# Designing an antibody Fv against a YlxR domain

The target is a YlxR domain-containing protein from the Terrabacteria group, possibly just one domain of it.

Target sequence: MKHVPLRMCVACRKRRPKGELLRVVLTEGGFLLDPTGKLPGRGAYVCPDNPDCWTEKKLRRFAGGRAKALSEALMAHLGGKDGQNTHLPAG

Starting Fv: VH: EVQLVQSGAEVKKPGASVKVSCKASGYTITDFFMYWVRQAPGQGLEWIGEIYPLFSVTNFNEKFKSRATLTVDTSTSTAYLELSSLRSEDTAVYYCARDSDPVYWGQGTLVTVSS VL: DIQMTQSPSSLSASVGDRVTITCKASQNIGNELAWFQQKPGKAPKGLIRSASSLQSGVPSRFSGSGSGTDFTLTISSLQPEDFATYYCQQSDDLPYTFGQGTKVEIK

Folding the sequences together gives this model.
Amino acid sequence: MKHVPLRMCVACRKRRPKGELLRVVLTEGGFLLDPTGKLPGRGAYVCPDNPDCWTEKKLRRFAGGRAKALSEALMAHLGGKDGQNTHLPAG
Amino acid sequence: EVQLVQSGAEVKKPGASVKVSCKASGYTITDFFMYWVRQAPGQGLEWIGEIYPLFSVTNFNEKFKSRATLTVDTSTSTAYLELSSLRSEDTAVYYCARDSDPVYWGQGTLVTVSS
Amino acid sequence: DIQMTQSPSSLSASVGDRVTITCKASQNIGNELAWFQQKPGKAPKGLIRSASSLQSGVPSRFSGSGSGTDFTLTISSLQPEDFATYYCQQSDDLPYTFGQGTKVEIK
């Protein structure tokens, strides 16, 4: 049985199996979400099941000025259609 | 094993710059934030700033923002802190740290600024 | 900037004593608080993160509690090797800030 690689969520620093995390890749046009893991380059990883990891505040640390746009993209991609507890950070 | 090995002690005059290196081994340097902390003699810890090397995103304590530069050379797995316009109150031990669980620390670099 | 205030600034205690150090944040930081130990001439060492999560390799006599603005580090039975300075650090919002430290001296 092969060892499953672990990666750290850059928002909460929790280490998880790579397949349980959403990959994001920085391009010239900003961050792209990479749900299939197939985009070229090295990506960062974010918990797909913890809304606290998608807030602008938590993302500012690694995304800098792109944190708001990334937060909105994550909320849109991962937020439930049933209106689960998704909210944007203040500011 | 994870190790952070810093460059040796420096003696500088006021107005000069210093560049402290932090060589990482045992992990891929782009996978983690690295932050820098200083400690003046007999004083507490002061957070200077951090870098996420994969994206070259930096965050600073405002106190240092105009004088500090953080970089990473991924080909040598080495992080750098450069502090310019040095003053006597910049005399301190400077530490690099990998922000993880657990946190790994460099051994510290004494920078002395004296006339 | 979030100000972190520790108390006491220093204390003296005997081996076997229960030691309590407090840290107060100037605003609500949830559970985003870490505790570090530093011995003379050494780099800091992480003890607790997320207010109460003991880091790997840290003795179980260390514990952390609190949330919001008020946090506590407890050493249940002080040992000779616990002579050190202890710092809290918030990681809720940038810039990350440390408390001023608490020096623990062994009688």

The site is rich in positive charge, from R13, R15, R42 and the helical K57, K58, R60 and R61. Among these lie the hydrophobic M8, V10, L26, F31, A44 and F62.

Binder residues carry H: (heavy) or L: (light) and are numbered sequentially along each chain, not by an antibody scheme. Unprefixed residues belong to the target. Each mutant is compared with the parent, the best design so far. All structures and binding outcomes here are computed; none is measured.

## Mutant 1

Problem: Suppose H:F32M + H:Y52K is introduced. What happens to binding?

Solution: It is predicted to weaken greatly. In the parent, H:F32 (CDR-H1) rests against M8, and H:Y52 (CDR-H2) against V10 and F62. The mutant cannot be placed reliably, so its contacts are unknown. Lysine plausibly suits neither hydrophobic neighbours nor a positive surface.

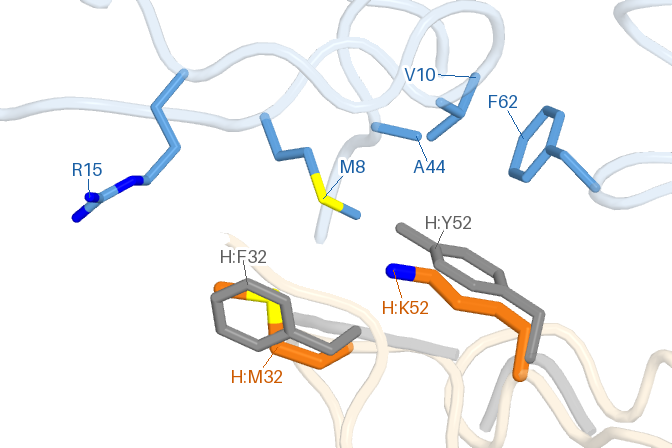
H:Y52K + H:F32M near M8, V10, R15 and F62, with old side chains gray, new ones orange and target residues blue. In every panel, a dashed line is a polar contact in that particular model; the description keeps to bonds found in a majority of the models.

## Mutant 2

Problem: Would H:F33Q + H:Y52F + H:V103D bind any differently from the parent?

Solution: Essentially no differently, by prediction, and the parent stays. H:F52 still meets V10 and F62, suggesting that the hydroxyl is dispensable. In CDR-H1, H:Q33 gives up the old ring's contact with F62 but keeps R61 and hydrogen-bonds to its backbone. H:103 (CDR-H3) has no lasting contact either way.

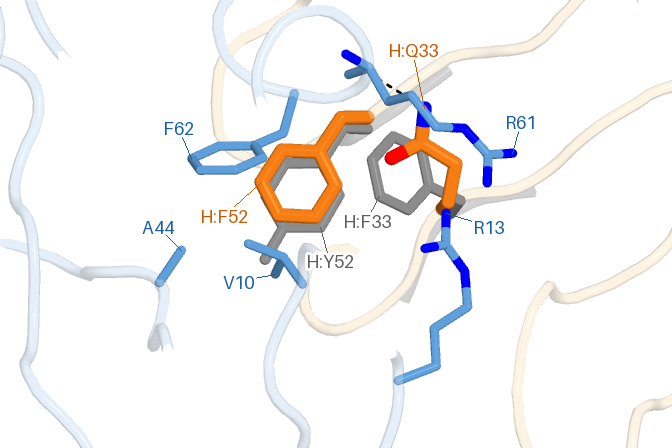
H:Y52F + H:F33Q with V10, R61 and F62.

## Mutant 3

Problem: Is H:Y52M + L:S91R + L:L94H likely to harm binding or help it?

Solution: It is likely harmful. H:M52 loses hold of V10 and F62. In CDR-L3, L:S91 only grazes R13, whereas arginine brings a like charge close to it. L:H94 keeps leucine's contact with R61. Lost packing and repulsion may both contribute.

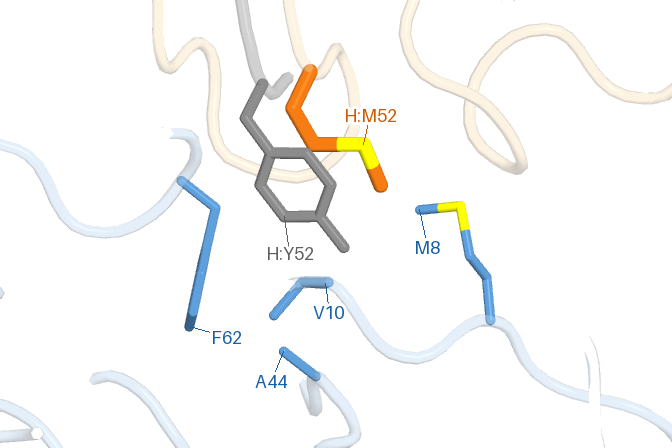
H:Y52M with M8, V10, A44 and F62.

## Mutant 4

Problem: In what direction, if any, would L:L94Y + L:Y96F move binding?

Solution: Upward, in the model, and this becomes the parent. Both CDR-L3 positions still lie against R61, though L:96 loses its hydrogen bond to it and the H:D31–R42 salt bridge disappears. A ring at L:94 may suit arginine's flat, charged end, but the contacts do not clearly explain the gain.

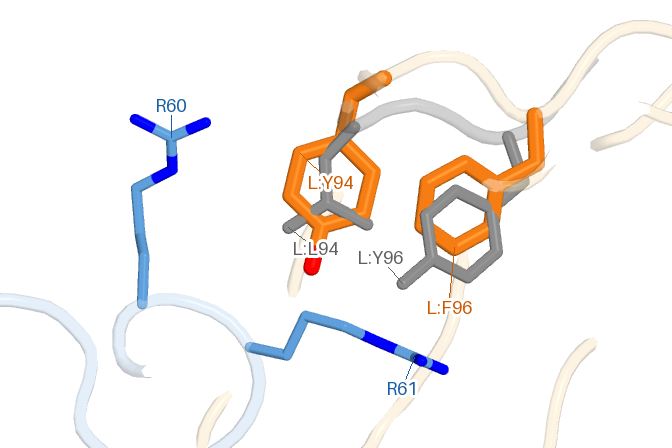
L:Y96F + L:L94Y with R60 and R61.

## Mutant 5

Problem: Hypothetically, would H:F32E + H:F33Y make binding worse or better?

Solution: Better, as predicted, and both edits carry forward. H:E32 trades contact with M8 for a salt bridge to R15. H:Y33 keeps R61 and F62, adds M8, V10 and R13, and hydrogen-bonds to the V10 backbone. Charge pairing and a ring with a polar tip both seem suited here, though their shares cannot be separated.

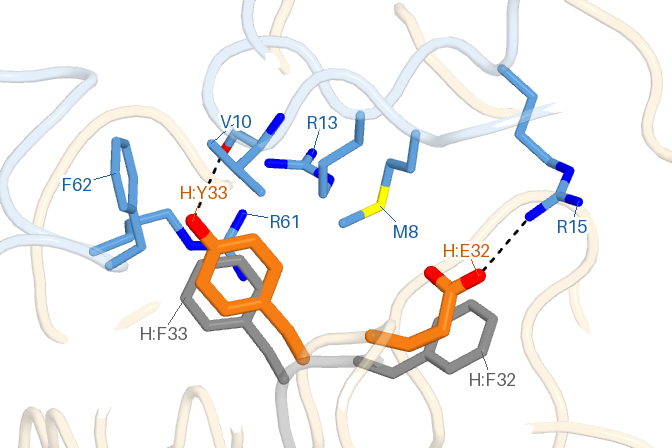
H:F33Y + H:F32E with M8, V10, R13, R15, R61 and F62.

## Mutant 6

Problem: Does H:E50Q + H:V103I + L:F96Y gain or lose affinity?

Solution: It gains predicted affinity and becomes the parent. R61 loses its salt bridges to H:50 (CDR-H2) and H:D99 (CDR-H3), but gains one to L:E32 (CDR-L1) and a backbone hydrogen bond from L:S91. The restored L:Y96 only brushes R13 and R61, and H:I103 makes no lasting contact. R61's new partners may account for the gain, but no single edit can be credited.

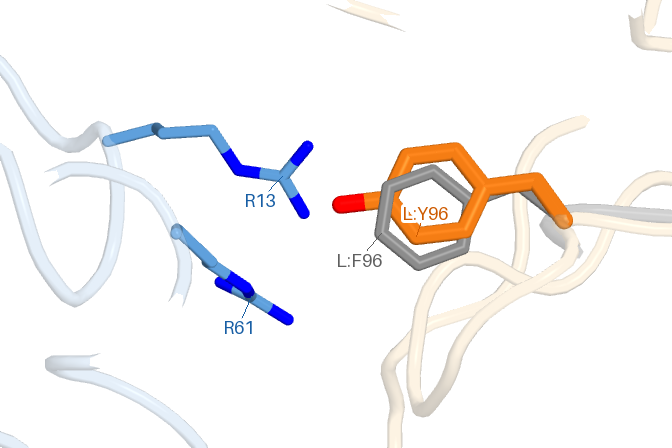
L:F96Y with R13 and R61.

## Mutant 7

Problem: Suppose the binder receives H:Y52M + H:D101F. What happens to binding?

Solution: It probably weakens a great deal. H:M52 keeps F62 but loses V10, again covering less than the ring does. In CDR-H3, an aspartate that skims R15 becomes a phenylalanine against R13, removing negative charge near a positive surface.

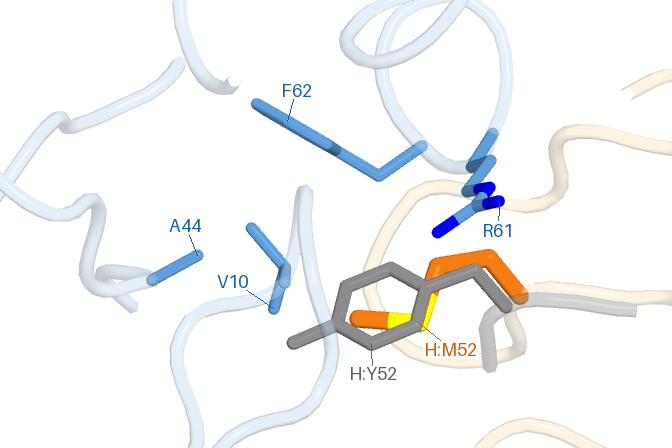
H:Y52M with V10, R61 and F62.

## Mutant 8

Problem: Would H:Y33L + L:D92F bind any differently from the parent?

Solution: Yes, far more weakly in the model. The parent's H:Y33 touches M8, V10, R13, R61 and F62, and hydrogen-bonds to the V10 and F62 backbones. Leucine keeps only the R61 and F62 contacts. In CDR-L3, L:F92 leans on K57 instead of forming a salt bridge, although L:D93 takes over that pairing.

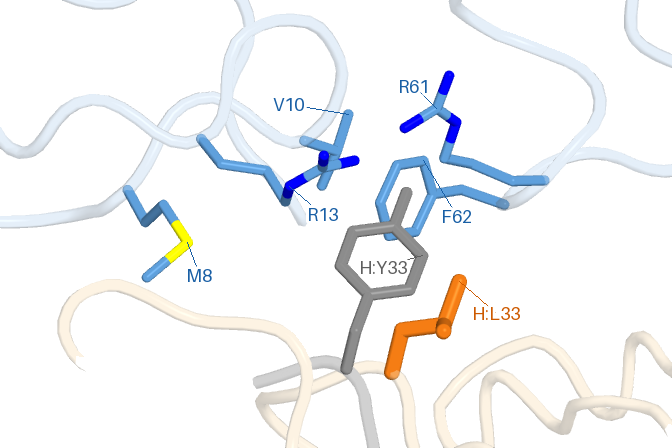
H:Y33L with M8, V10, R13, R61 and F62.

## Mutant 9

Problem: Is H:Y33H + H:D101S likely to harm binding or help it?

Solution: It is likely very harmful. Of tyrosine's partners, the shorter histidine retains only R61, hydrogen-bonding to its backbone. H:S101 stays peripheral, but with the acid gone, H:R98 sits near R15, which may add repulsion.

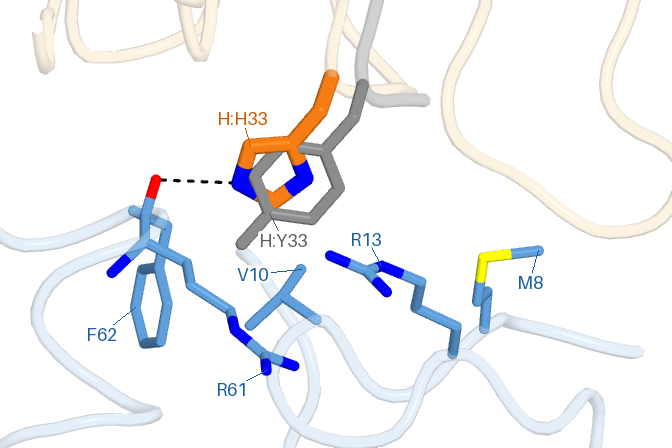
H:Y33H with M8, V10, R13, R61 and F62.

## Mutant 10

Problem: Which way, if at all, would H:Y33P + H:L54D move binding?

Solution: Sharply downward, by prediction. Proline touches only M8 and loses tyrosine's hydrogen bonds. In CDR-H2, H:D54 keeps leucine's contact with R42 and adds a salt bridge, which apparently cannot make up for the missing ring.

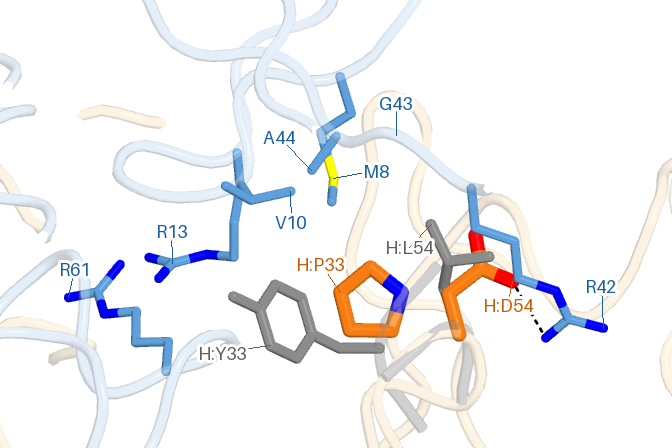
H:Y33P + H:L54D with M8, V10, R42 and R61.

## Mutant 11

Problem: Hypothetically, would H:V57D + L:E32Y make binding worse or better?

Solution: Much worse, in the model. L:E32 forms salt bridges with R13, K58 and R61, whereas tyrosine lies against C12, D52 and K58 and hydrogen-bonds to D52. In CDR-H2, H:D57 loses valine's contact with A63, bonds to the G64 backbone and sets a charge against F62. Both the lost bridges and that mismatch could be costly.

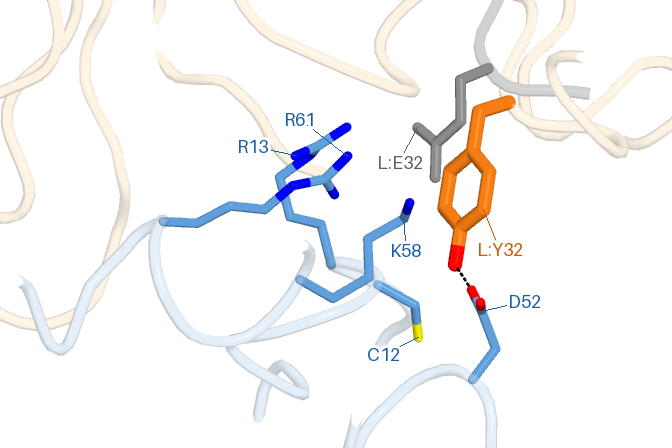
L:E32Y with C12, R13, D52, K58 and R61.

## Mutant 12

Problem: Does H:Y33V + H:L54T gain or lose affinity?

Solution: It loses much predicted affinity. The small H:V33 reaches only R61, which also loses its contacts with L:E32, L:S91 and L:Y94. H:T54 stays against R42 and adds a backbone hydrogen bond, seemingly too little to compensate.

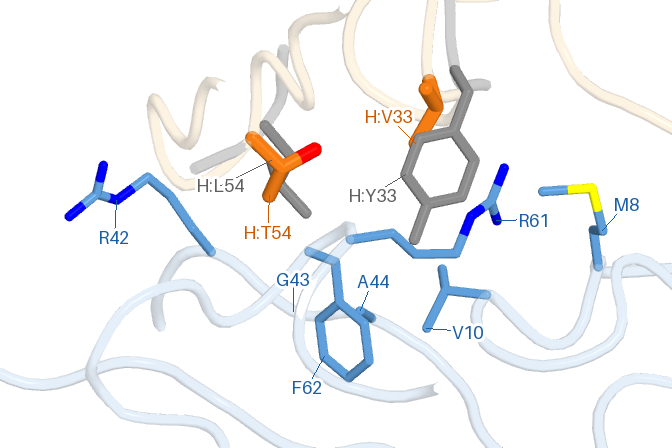
H:Y33V + H:L54T with M8, V10, R42, R61 and F62.

## Mutant 13

Problem: Suppose H:Y33E + L:Y96W is introduced. What happens to binding?

Solution: It is expected to weaken severely. H:E33 forms a salt bridge with R61 but abandons the hydrophobic patch. L:W96 presses more closely on R61, while L:E32 loses its bridges to R13 and R61. Complementary charge appears a poor substitute for tyrosine's broad contact.

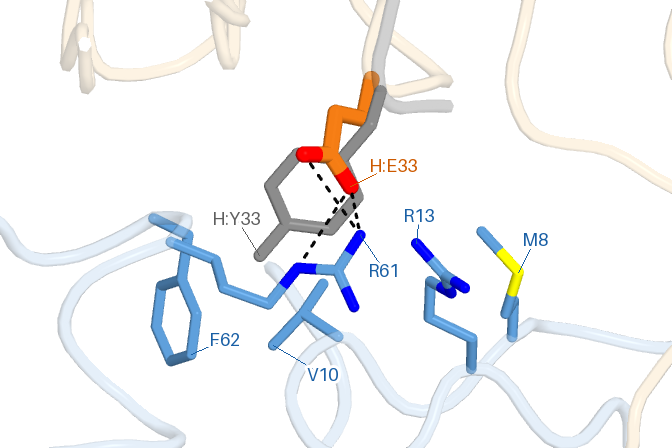
H:Y33E with M8, V10, R13, R61 and F62.

## Mutant 14

Problem: Would H:Y33H + L:Y94D bind any differently from the parent?

Solution: Yes, more weakly, by prediction. Here histidine keeps R13, R61, F62 and the V10 backbone bond, but no longer nestles against M8 or V10. L:D94 hardly reaches R61, where the ring lay against it. Retaining more contacts at H:33 may explain why the loss is milder than in mutant 9.

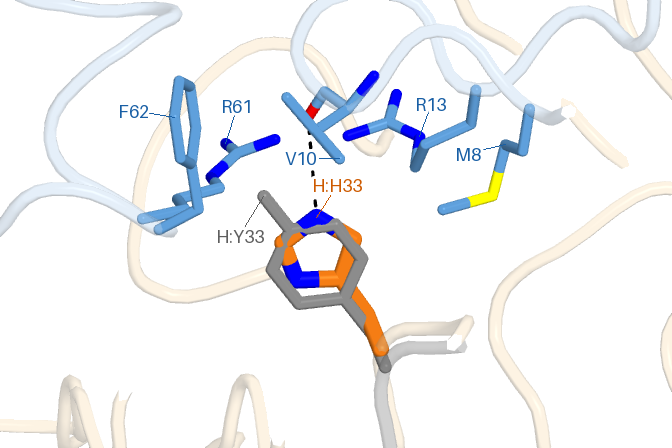
H:Y33H with M8, V10, R13, R61 and F62.

## Mutant 15

Problem: Is H:E32Y + H:Y33S likely to harm binding or help it?

Solution: It is likely harmful. H:Y32 exchanges the R15 salt bridge for contact with M8, and H:S33 merely grazes R61. New contacts to R13 from H:D99, L:R49 and L:Y96 may cushion the loss of the ring at H:33.

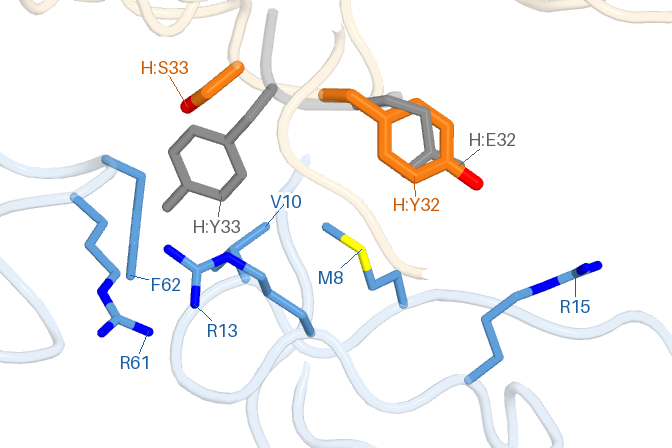
H:Y33S + H:E32Y with M8, R13, R15 and R61.

## Mutant 16

Problem: In what direction, if any, would H:Y33L + H:Y52L move binding?

Solution: Far downward, in the model. H:L33 keeps only R61 and H:L52 only F62, so neither reaches V10. Hydrophobicity without the rings' length and shape seems insufficient.

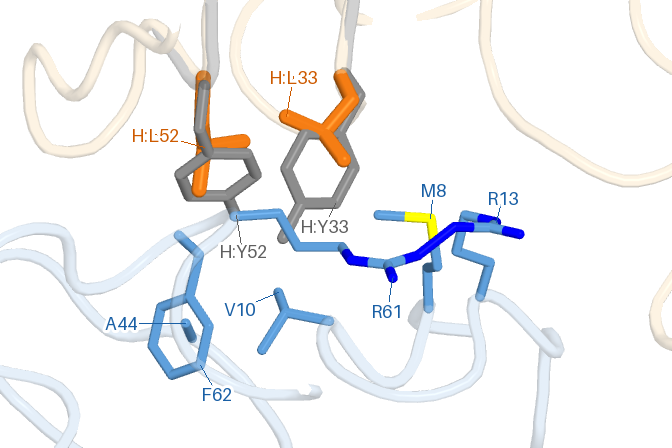
H:Y33L + H:Y52L with M8, V10, R61 and F62.

## Mutant 17

Problem: Hypothetically, would H:Y33W + H:L54I + H:D101S make binding worse or better?

Solution: Much worse, as computed. Tryptophan retains most of tyrosine's contacts, losing the packing with V10 and the F62 backbone bond. H:I54 still meets R42, and H:S101 remains marginal. The L:E32–R61 and L:D93–R60 bridges disappear. Extra bulk or the missing acid may matter, but the contacts only partly explain so large a drop.

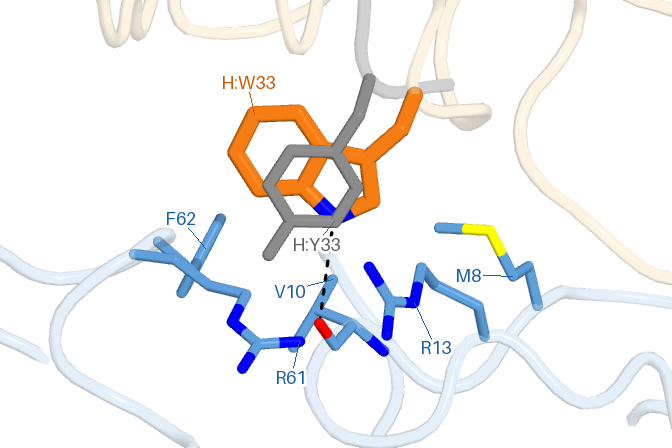
H:Y33W with M8, V10, R13, R61 and F62.

## The best design

Mutant 6 is the best overall and is predicted to bind far better than the start, with a confidently modelled interface. It carries H:F32E + H:F33Y + H:E50Q + H:V103I + L:L94Y, with L:96 back to tyrosine.

Final Fv: VH: EVQLVQSGAEVKKPGASVKVSCKASGYTITDEYMYWVRQAPGQGLEWIGQIYPLFSVTNFNEKFKSRATLTVDTSTSTAYLELSSLRSEDTAVYYCARDSDPIYWGQGTLVTVSS VL: DIQMTQSPSSLSASVGDRVTITCKASQNIGNELAWFQQKPGKAPKGLIRSASSLQSGVPSRFSGSGSGTDFTLTISSLQPEDFATYYCQQSDDYPYTFGQGTKVEIK

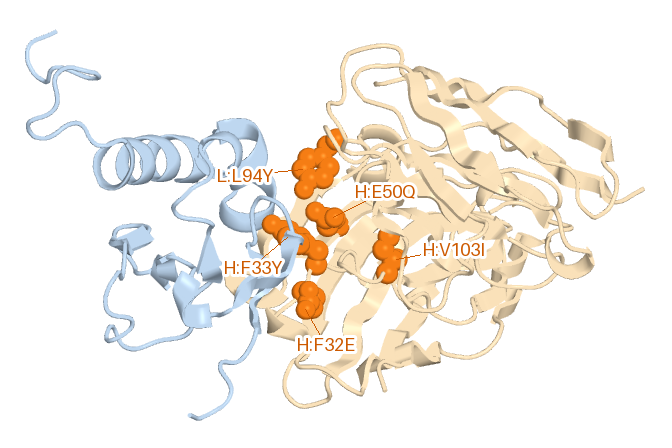
The final complex, with the target pale blue, the binder pale orange and side chains that differ from the start as orange spheres.

## What this target wants

The predictions favor an aromatic centre surrounded by acids, though edits always come in groups, so each position's role is inferred.

At the centre, they favor tyrosine at H:33, spanning M8, V10, R13, R61 and F62 and bonding to the target backbone. H:52 needs a ring against V10 and F62, with phenylalanine apparently tolerated. H:F55, never varied, covers L26, F31, A44 and F62, flanked by the hydrophobic H:L54 and H:V57. L:Y94 lies against R61.

Around the centre, they favor acids paired with the target's positive charges: H:E32 with R15, H:D99 with R13, L:E32 with R13, K58 and R61, L:D92 with K57, and L:D93 with R60. Not every acid is needed, since the best design has glutamine at H:50.

They disfavor replacing H:Y33, even with histidine or tryptophan, and non-aromatic residues at H:52. They also caution against adding positive charge near R13, removing the acid at L:32 or H:101, and trading central packing for a salt bridge.